# A nanobody against arsenate reductase

The target is arsenate reductase from Bacteria candidate phyla.

Target sequence: MRAILYDKSCDCPASELARRALADARVDFESRSLEAHPVDRDGALRLARGAKRFLVKTGAGFVRRDAVEEPVSDAQALDWLLHEDGLLRVPVLVWGDLLVRGYTDELYARALAEPPAPS

Starting nanobody, numbered sequentially along the chain: QVQLVESGGGLVRPGGSLRLSCAASGSDVSSMYMGWYRQAPGKQRELVARILTDGTLYYADSVKGRFTISRDNAKNAVYLQMNSLKPEDTAVYYCNAIELHGRLRLYWGQGTQVTVSS

Here is the predicted structure of the unmutated complex.
């Protein structure tokens, strides 16, 4: 399954770090820049509804959610994924049934330790 | 600087067994997320087995019950015991380490070939 990284092409250190981590891990991914392809509220909800596992940055840490055990409501998804300007917070990694929002070293270490099964 | 060296690959008949070893230097295997990946020709590299720092184990569905990952901290090594081998297990097997010391770093070995053929 090819991963999609929603990111910014410049002036976004978190996007740059996410790209580097994926490349170092030999993950086959496509960058989809928010500048060229903005993702709005409906787009963010579609991404959330396609995921079964979530890893979401919270300050310096992160939360892990198994959406099969504890479903993610639309309200929770928007709180996690949507910026105040109505666009997707970046970076967002969509990788099979895994969605990762934000970047910290610990967050990406956990995502990379157990990647989704190939489809 | 972490270095990973795989060994134990080779040619084996279907139903046979092999034990892969991954010797690590530069950091303790107990402090890293250690794993085995494989890559068959024309396919993407895929996770086979993972052992986390707390001992939690993960296996790909295709190898569950046949493969066992283990860690020997005294020898600073990780192993993959492969039983009941099938032709579809033919691949280059890579040792992988994820280290989170100051910053995220990933390490790969150079790989060892496993061929399962009649």
């Amino acid at each position: 399954m090819r991963a999609i990284l929603y990111d910014k092409s410049c002036d976004c250190p978190a996007s740059e770090l996410a790209r580097r981590a994926l490349a170092d891990a030999r993950v086959d991914f496509e960058s989809r820049s928010l500048e060229a392809h903005p993702v709005d509220r409906d787009g963010a909800l579609r991404l959330a509804r396609g995921a079964k596992r979530f890893l979401v940055k919270t300050g310096a840490g992160f939360v892990r959610r198994d959406a099969v055990e504890e479903p993610v409501s639309d309200a929770q998804a928007l709180d996690w994924l949507l910026h105040e300007d109505g666009l997707l917070r970046v970076p967002v990694l969509v990788w099979g049934d895994l969605l990762v929002r934000g970047y910290t070293d610990e967050l990406y270490a956990r995502a990379l330790a157990e990647p989704p099964a190939p489809s | 600087q972490v270095q990973l060296v795989e060994s134990g690959g080779g040619l084996v008949r279907p139903g046979g067994s092999l034990r892969l070893s991954c010797a690590a230097s530069g950091s303790d295997v107990s402090s890293m997320y250690m794993g085995w990946y494989r890559q068959a020709p024309g396919k993407q590299r895929e996770l086979v087995a993972r052992i986390l720092t707390d001992g939690t184990l993960y296996y790909a569905d295709s190898v569950k019950g046949r493969f066992t990952i283990s860690r020997d901290n005294a020898k600073n090594a990780v192993y993959l015991q492969m039983n009941s081998l099938k032709p579809e297990d033919t691949a280059v097997y890579y040792c992988n380490a994820i280290e989170l010391h100051g910053r995220l770093r990933l390490y790969w070995g150079q790989g060892t070939q496993v061929t399962v053929s009649s």

All structures and outcomes here are computed predictions, with no measured affinities behind them.

## CDR1, CDR2 and the helix around target Ala109

The first variant changes the binder's tyrosine 33 to arginine and tyrosine 58 to phenylalanine. Tyr33, in CDR1, rests on target Ala109 and Ala113, while Tyr58, in CDR2, lies against target Glu114. By the score, the variant is far inferior to the incumbent, the best design so far, which here is the starting nanobody. No reliable binding pose emerges. A charged arginine probably suits two alanine methyl groups poorly, although either replacement could be responsible.

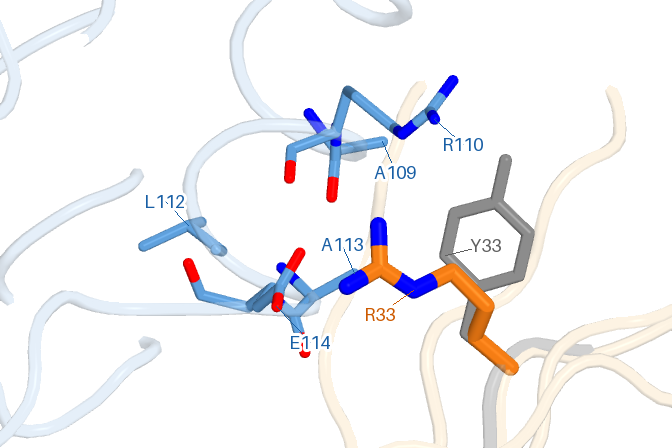
Tyrosine 33 to arginine, overlaid on the incumbent's pose near target Ala109 and Ala113, with the old side chain gray, the new one orange and target residues blue. Dashes in these pictures mark polar contacts in a single prediction; a bond that most other predictions lack is treated as absent in the text.

Next come threonine 53 to aspartate in CDR2 and arginine 103 to glycine in CDR3. Thr53 has no consistent target contact, and Arg103 only grazes target Asp105. The prediction comes out about level, so the incumbent stays. Asp53 finds no partner and Gly103 remains at the fringe of Asp105, suggesting that neither position contributes much in this design.

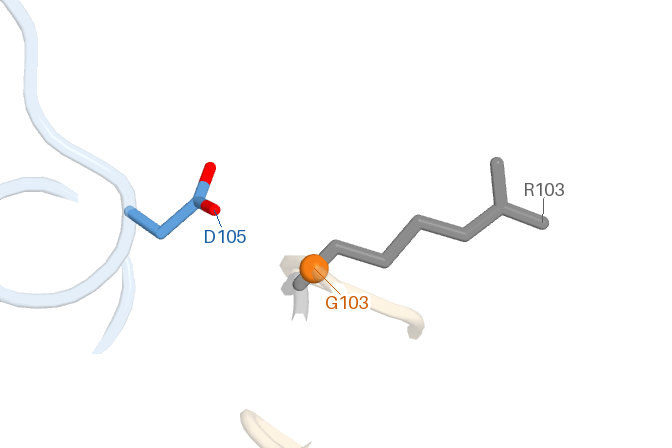
Arginine 103 to glycine, beside target Asp105.

## CDR3 and the two target helices

A single replacement, glutamate 99 to aspartate, shortens a CDR3 side chain that makes no lasting contact with the target. The variant outperforms the incumbent in silico and takes its place. Asp99 has no steady partner either, so its contacts do not explain the gain. An effect on the shape of the loop is one possibility.

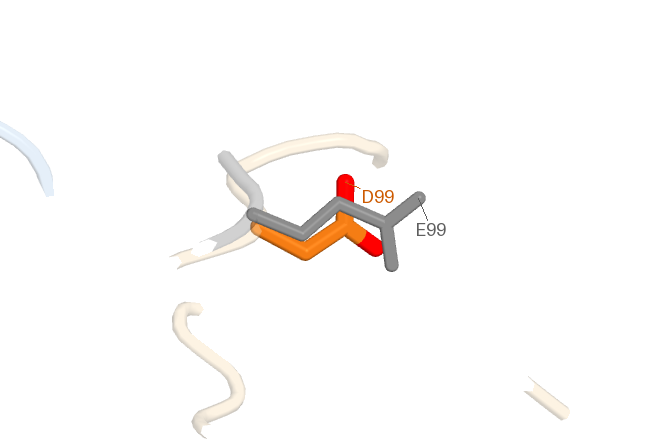
Glutamate 99 to aspartate, with no target residue close enough to be drawn.

With Asp99 carried forward, the next variant changes leucine 106 to tyrosine. This CDR3 leucine spans two target helices, touching Asp24 and Ala25 on one and Leu112 on the other. The replacement is predicted to destabilize the complex severely. Tyr106 reaches the same three residues, but the binder's Trp108 loses its hydrogen bond to the backbone of target Asp24. The ring is probably too bulky to fit without disturbing its neighbor.

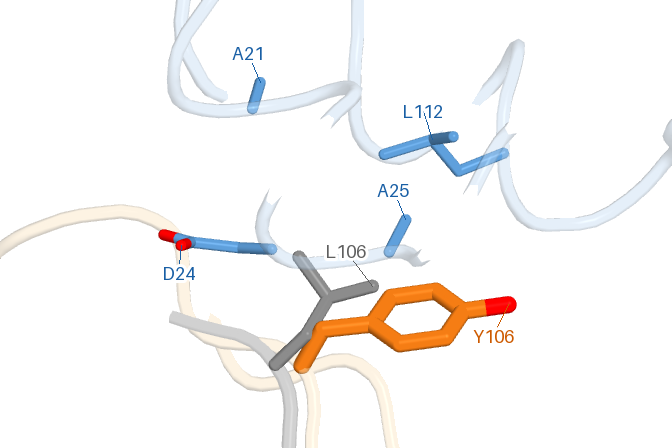
Leucine 106 to tyrosine, among target Ala21, Asp24, Ala25 and Leu112.

Tyrosine 33 to glutamine is then paired with leucine 104 to lysine. Tyr33 covers target Ala109 and Ala113. Leu104, in CDR3, lies against target Asp105, Tyr108 and Ala109, and its backbone forms a hydrogen bond to Asp105. The pair comes out far behind in the prediction, with no dependable pose. Both replacements bring polar groups to a largely nonpolar helix face, which may explain the loss without showing which matters more.

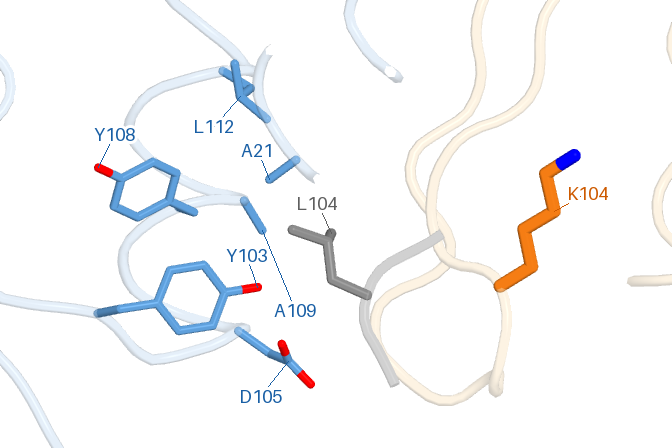
Leucine 104 to lysine, overlaid on the incumbent's pose near target Asp105, Tyr108 and Ala109.

The following variant combines isoleucine 98 to leucine with leucine 106 to methionine, both in CDR3. Ile98 sits against target Ala109, Leu112 and Ala113, and Leu106 against target Asp24, Ala25 and Leu112. In silico, it underperforms by a wide margin, and its placement on the target is uncertain. Both side chains remain hydrophobic, so shape seems to matter too: leucine moves the branch point, and methionine is longer and more flexible.

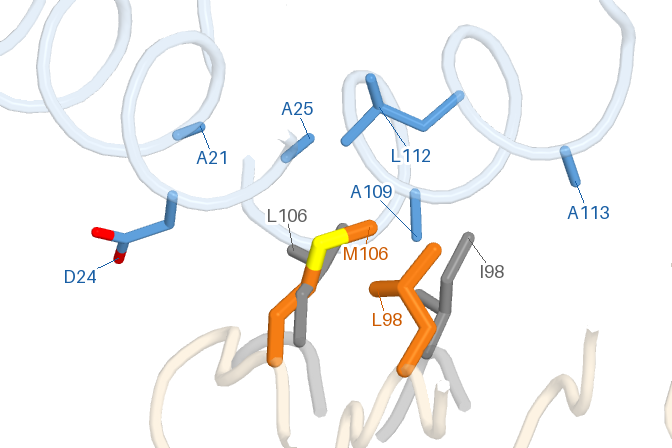
Isoleucine 98 to leucine and leucine 106 to methionine, near target Asp24, Ala25, Ala109, Leu112 and Ala113.

## CDR2, CDR3 and the surface leading to target Pro115

Tyrosine 58 to tryptophan enlarges the binder ring that lies against Glu114, in the loop following the target's Ala109 helix. This variant is inferior by the score. Trp58 contacts target Pro115 instead, and the binder's Leu104 loses touch with target Tyr108. The larger ring may shift the nanobody enough to loosen packing elsewhere.

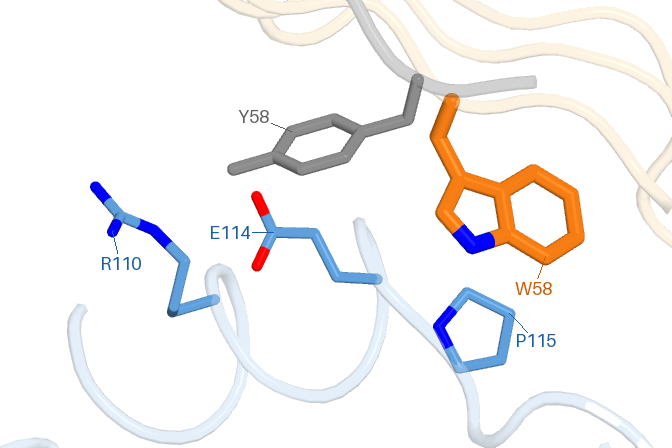
Tyrosine 58 to tryptophan, near target Glu114 and Pro115.

Another variant changes leucine 52 to tryptophan and leucine 106 to glycine. Leu52, in CDR2, only brushes target Ala113, whereas Leu106 nestles against target Asp24, Ala25 and Leu112. Together the replacements are predicted to destabilize the complex greatly, and no convincing pose remains. Glycine would leave a gap between the two helices, though crowding by Trp52 could also contribute.

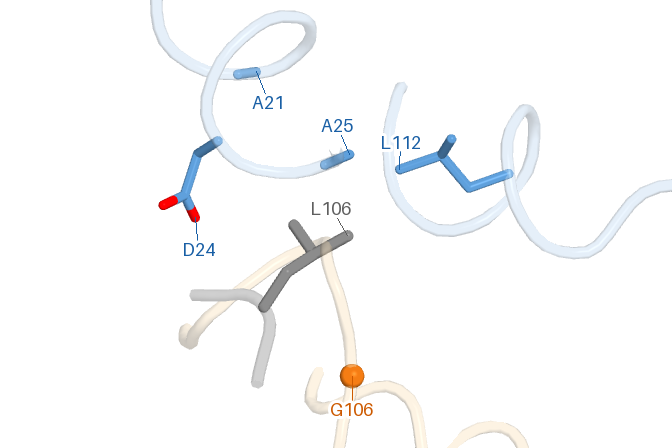
Leucine 106 to glycine, near target Ala21, Asp24, Ala25 and Leu112.

Arginine 50 to tryptophan is tried alongside leucine 100 to valine. Arg50, in CDR2, touches target Ala113 and hydrogen bonds to the backbone of Leu112 and Ala113. Leu100, in CDR3, covers target Asp105, Glu106 and Ala109. The prediction puts this variant far behind and cannot place it reliably. Arginine suits the exposed carbonyls at the end of a helix, and tryptophan is unlikely to reproduce those bonds. Valine's shorter reach may add to the loss.

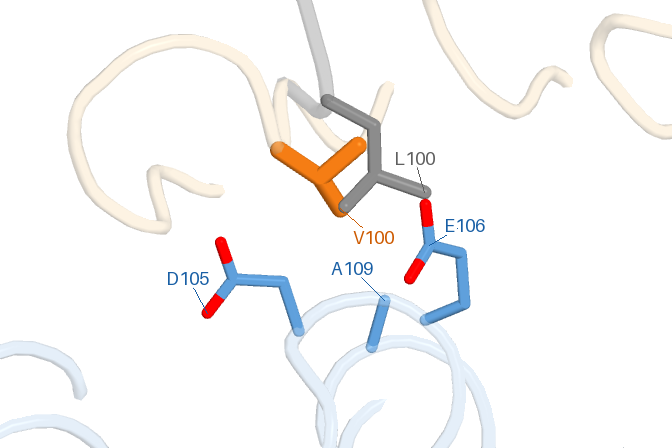
Leucine 100 to valine, beside target Asp105, Glu106 and Ala109.

## The nonpolar center and its charged rim

The next replacements are tyrosine 33 to phenylalanine and leucine 106 to isoleucine. The tyrosine rests on target Ala109 and Ala113, and the leucine on target Asp24, Ala25 and Leu112. This variant is superior by the score and becomes the incumbent. Phe33 keeps both alanines and adds target Arg110, while Ile106 keeps Asp24 and Ala25 but gives up Leu112. Removing the hydroxyl may let the ring settle better, or isoleucine may fit its site more comfortably. The pairing leaves the credit unassigned.

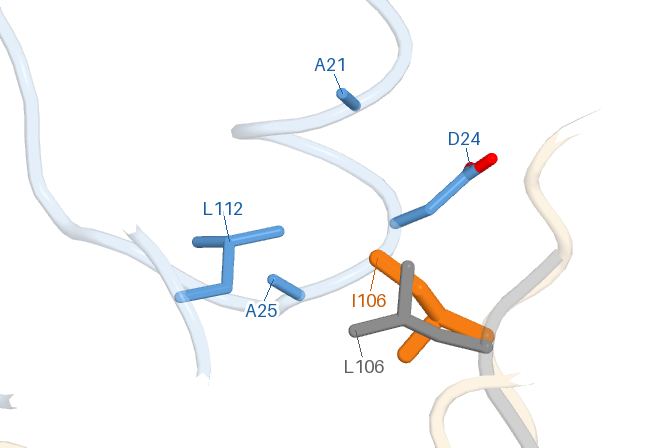
Leucine 106 to isoleucine, near target Ala21, Asp24, Ala25 and Leu112.

On this background, leucine 52 to valine accompanies tyrosine 58 to aspartate. Leu52 lightly touches target Arg110 and Ala113, and Tyr58 still meets target Glu114. The variant underperforms badly in silico. Val52 has no consistent contact, Asp58 lies against target Pro115 instead of Glu114, and the binder's Ile98 loses target Ala113. Repulsion between Asp58 and Glu114 is a plausible cause, although the smaller valine may share responsibility.

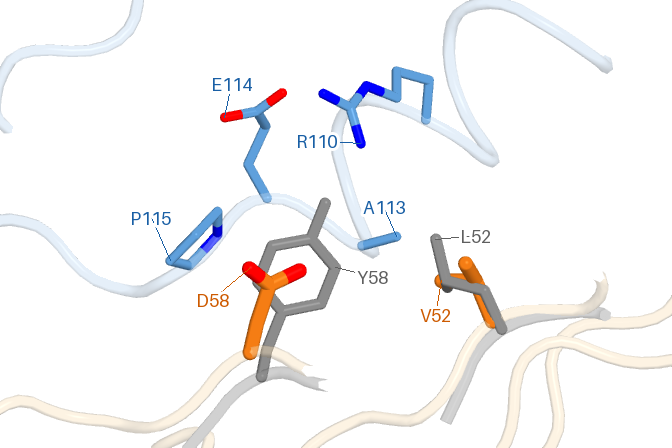
Leucine 52 to valine and tyrosine 58 to aspartate, near target Arg110, Ala113, Glu114 and Pro115.

The same positions now receive leucine 52 to aspartate and tyrosine 58 to arginine, again altering the slight contact with target Arg110 and Ala113 and the packing on Glu114. The score is essentially unchanged, and the incumbent is retained. Asp52 forms a salt bridge with Arg110, Arg58 forms one with Glu114, and Ile106 gains target Ala21. However, Asp52 also lies near the like-charged Glu114, Phe33 loses target Ala109, and Arg50 loses its bond to the target's Leu112 backbone. The gains and losses appear to cancel.

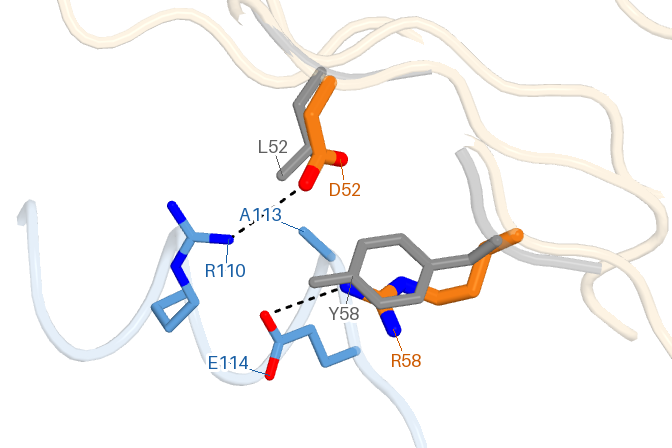
Leucine 52 to aspartate and tyrosine 58 to arginine, near target Arg110, Ala113 and Glu114.

In CDR3, isoleucine 98 to glycine is combined with leucine 104 to asparagine. Ile98 contacts target Ala109, Leu112 and Ala113, while Leu104 touches target Asp105 and Ala109 and makes its backbone bond to Asp105. Strong destabilization is predicted, and the model settles on no trustworthy pose. Both replacements strip hydrophobic surface from around Ala109, a likely reason for the result.

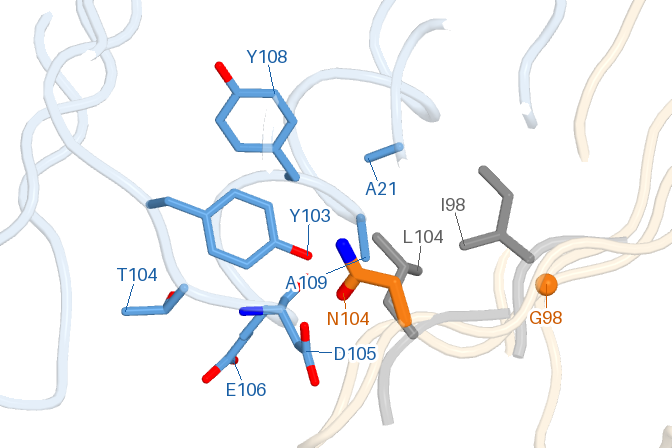
Isoleucine 98 to glycine and leucine 104 to asparagine, overlaid on the incumbent's pose near target Asp105, Tyr108 and Ala109.

A further variant changes phenylalanine 33 to tyrosine and leucine 104 to histidine. Phe33 lies on target Ala109, Arg110 and Ala113, and Leu104 on target Asp105 and Ala109. It comes out far behind in the prediction, without a credible pose. Earlier designs docked with Tyr33, so suspicion falls mainly on the flat, polar histidine, though its effect is not isolated.

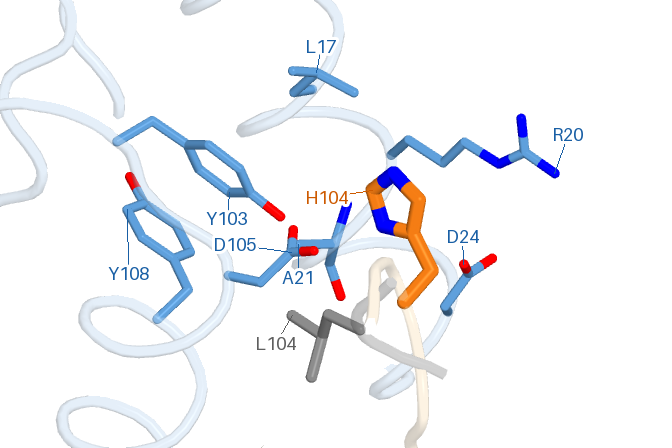
Leucine 104 to histidine, near target Ala21, Tyr103, Asp105 and Tyr108.

## The surface from target Asp105 to Glu114

Tyrosine 58 to lysine is paired with histidine 101 to serine. Tyr58 contacts target Glu114, while His101, in CDR3, has no steady partner. The pair is predicted to stabilize the complex, and this variant becomes the incumbent.

Lys58 lies against Glu114 without a salt bridge, and Ser101 makes no lasting contact. Elsewhere, the binder's Gln44 gains a hydrogen bond to the backbone of target Met1. Its Arg103 forms a salt bridge with target Asp105 and no longer sits near the like-charged target Arg20. Lysine may suit its acidic neighbor, and serine may let CDR3 adjust, but their contributions cannot be separated.

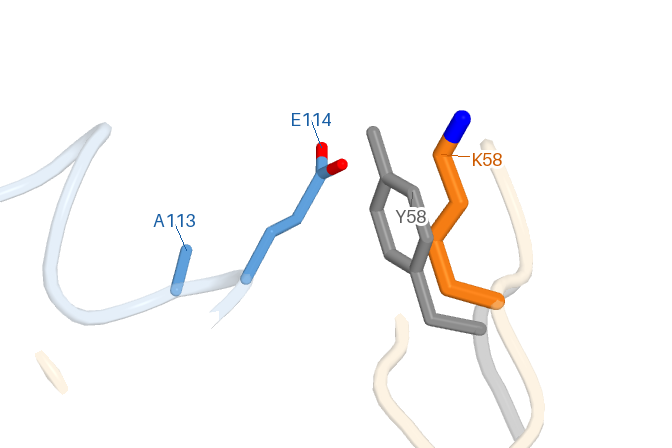
Tyrosine 58 to lysine, beside target Ala113 and Glu114.

Phenylalanine 33 to tryptophan then enlarges the ring over target Ala109, Arg110 and Ala113. The variant underperforms the incumbent in silico. Trp33 touches the same residues, but Arg50 loses its bonds to the target backbone at Leu112 and Ala113, and Gln44 loses its bond to target Met1. The extra bulk probably pushes these partners out of alignment.

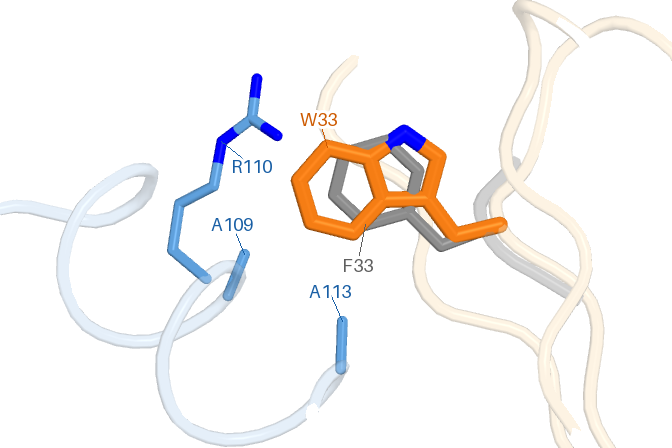
Phenylalanine 33 to tryptophan, against target Ala109, Arg110 and Ala113.

Arginine 50 to methionine is tested with leucine 104 to arginine. Arg50 bonds to the target backbone at Leu112 and Ala113, while Leu104 lies against target Asp105, Tyr108 and Ala109 and bonds to Asp105 through its own backbone. By the score the variant is far inferior, and it has no well-defined pose. The methionine side chain cannot donate those hydrogen bonds, and Arg104 brings charge to a site that seems to favor leucine. Either could account for the result.

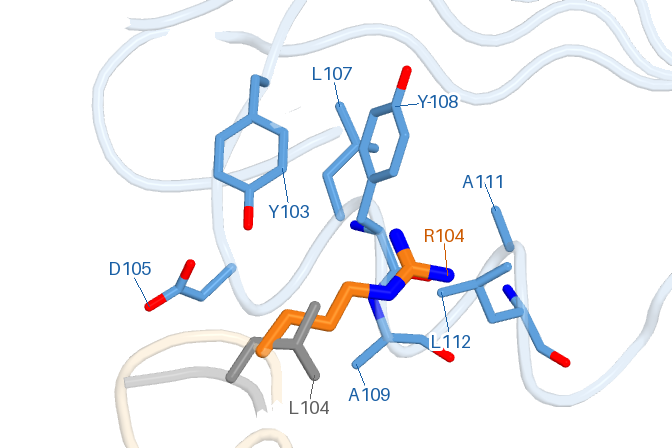
Leucine 104 to arginine, overlaid on the incumbent's pose near target Asp105, Tyr108, Ala109 and Leu112.

## The complete interface

The best design overall carries Phe33, Lys58, Asp99, Ser101 and Ile106. It comes out far ahead of the starting nanobody in the prediction, and its interface is modelled with confidence.

Final sequence: QVQLVESGGGLVRPGGSLRLSCAASGSDVSSMFMGWYRQAPGKQRELVARILTDGTLKYADSVKGRFTISRDNAKNAVYLQMNSLKPEDTAVYYCNAIDLSGRLRIYWGQGTQVTVSS

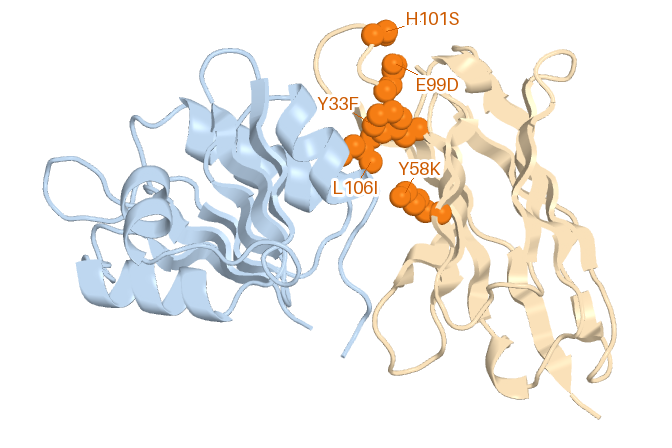
The whole final complex, with the target pale blue, the binder pale orange and side chains that differ from the start as orange spheres.

The predictions favor close-fitting hydrophobic side chains over the target helix from Asp105 to Ala113, supplied by the binder's Phe33, Ile98, Leu100 and Leu104. At binder position 106, they favor isoleucine or leucine against target Asp24 and Ala25. The modelled interface also uses hydrogen bonds to the target backbone: Arg50 to Leu112 and Ala113, Tyr37 to Leu112, Trp108 to Asp24, and Gln44 to Met1.

At the rim, the favored design places basic side chains by acidic target residues, with Lys58 at Glu114 and Arg103 at Asp105, although extra salt bridges do not guarantee a gain. Aspartate is preferred to glutamate at binder position 99, for reasons its contacts leave open.

The predictions most clearly disfavor extra bulk in the binder, namely tryptophan at 33 or 58 and tyrosine at 106. With less certainty, since these replacements came in pairs, they also argue against strongly polar side chains at 33 or 104, an acid at 58, glycine at 98 or 106, and the loss of Arg50.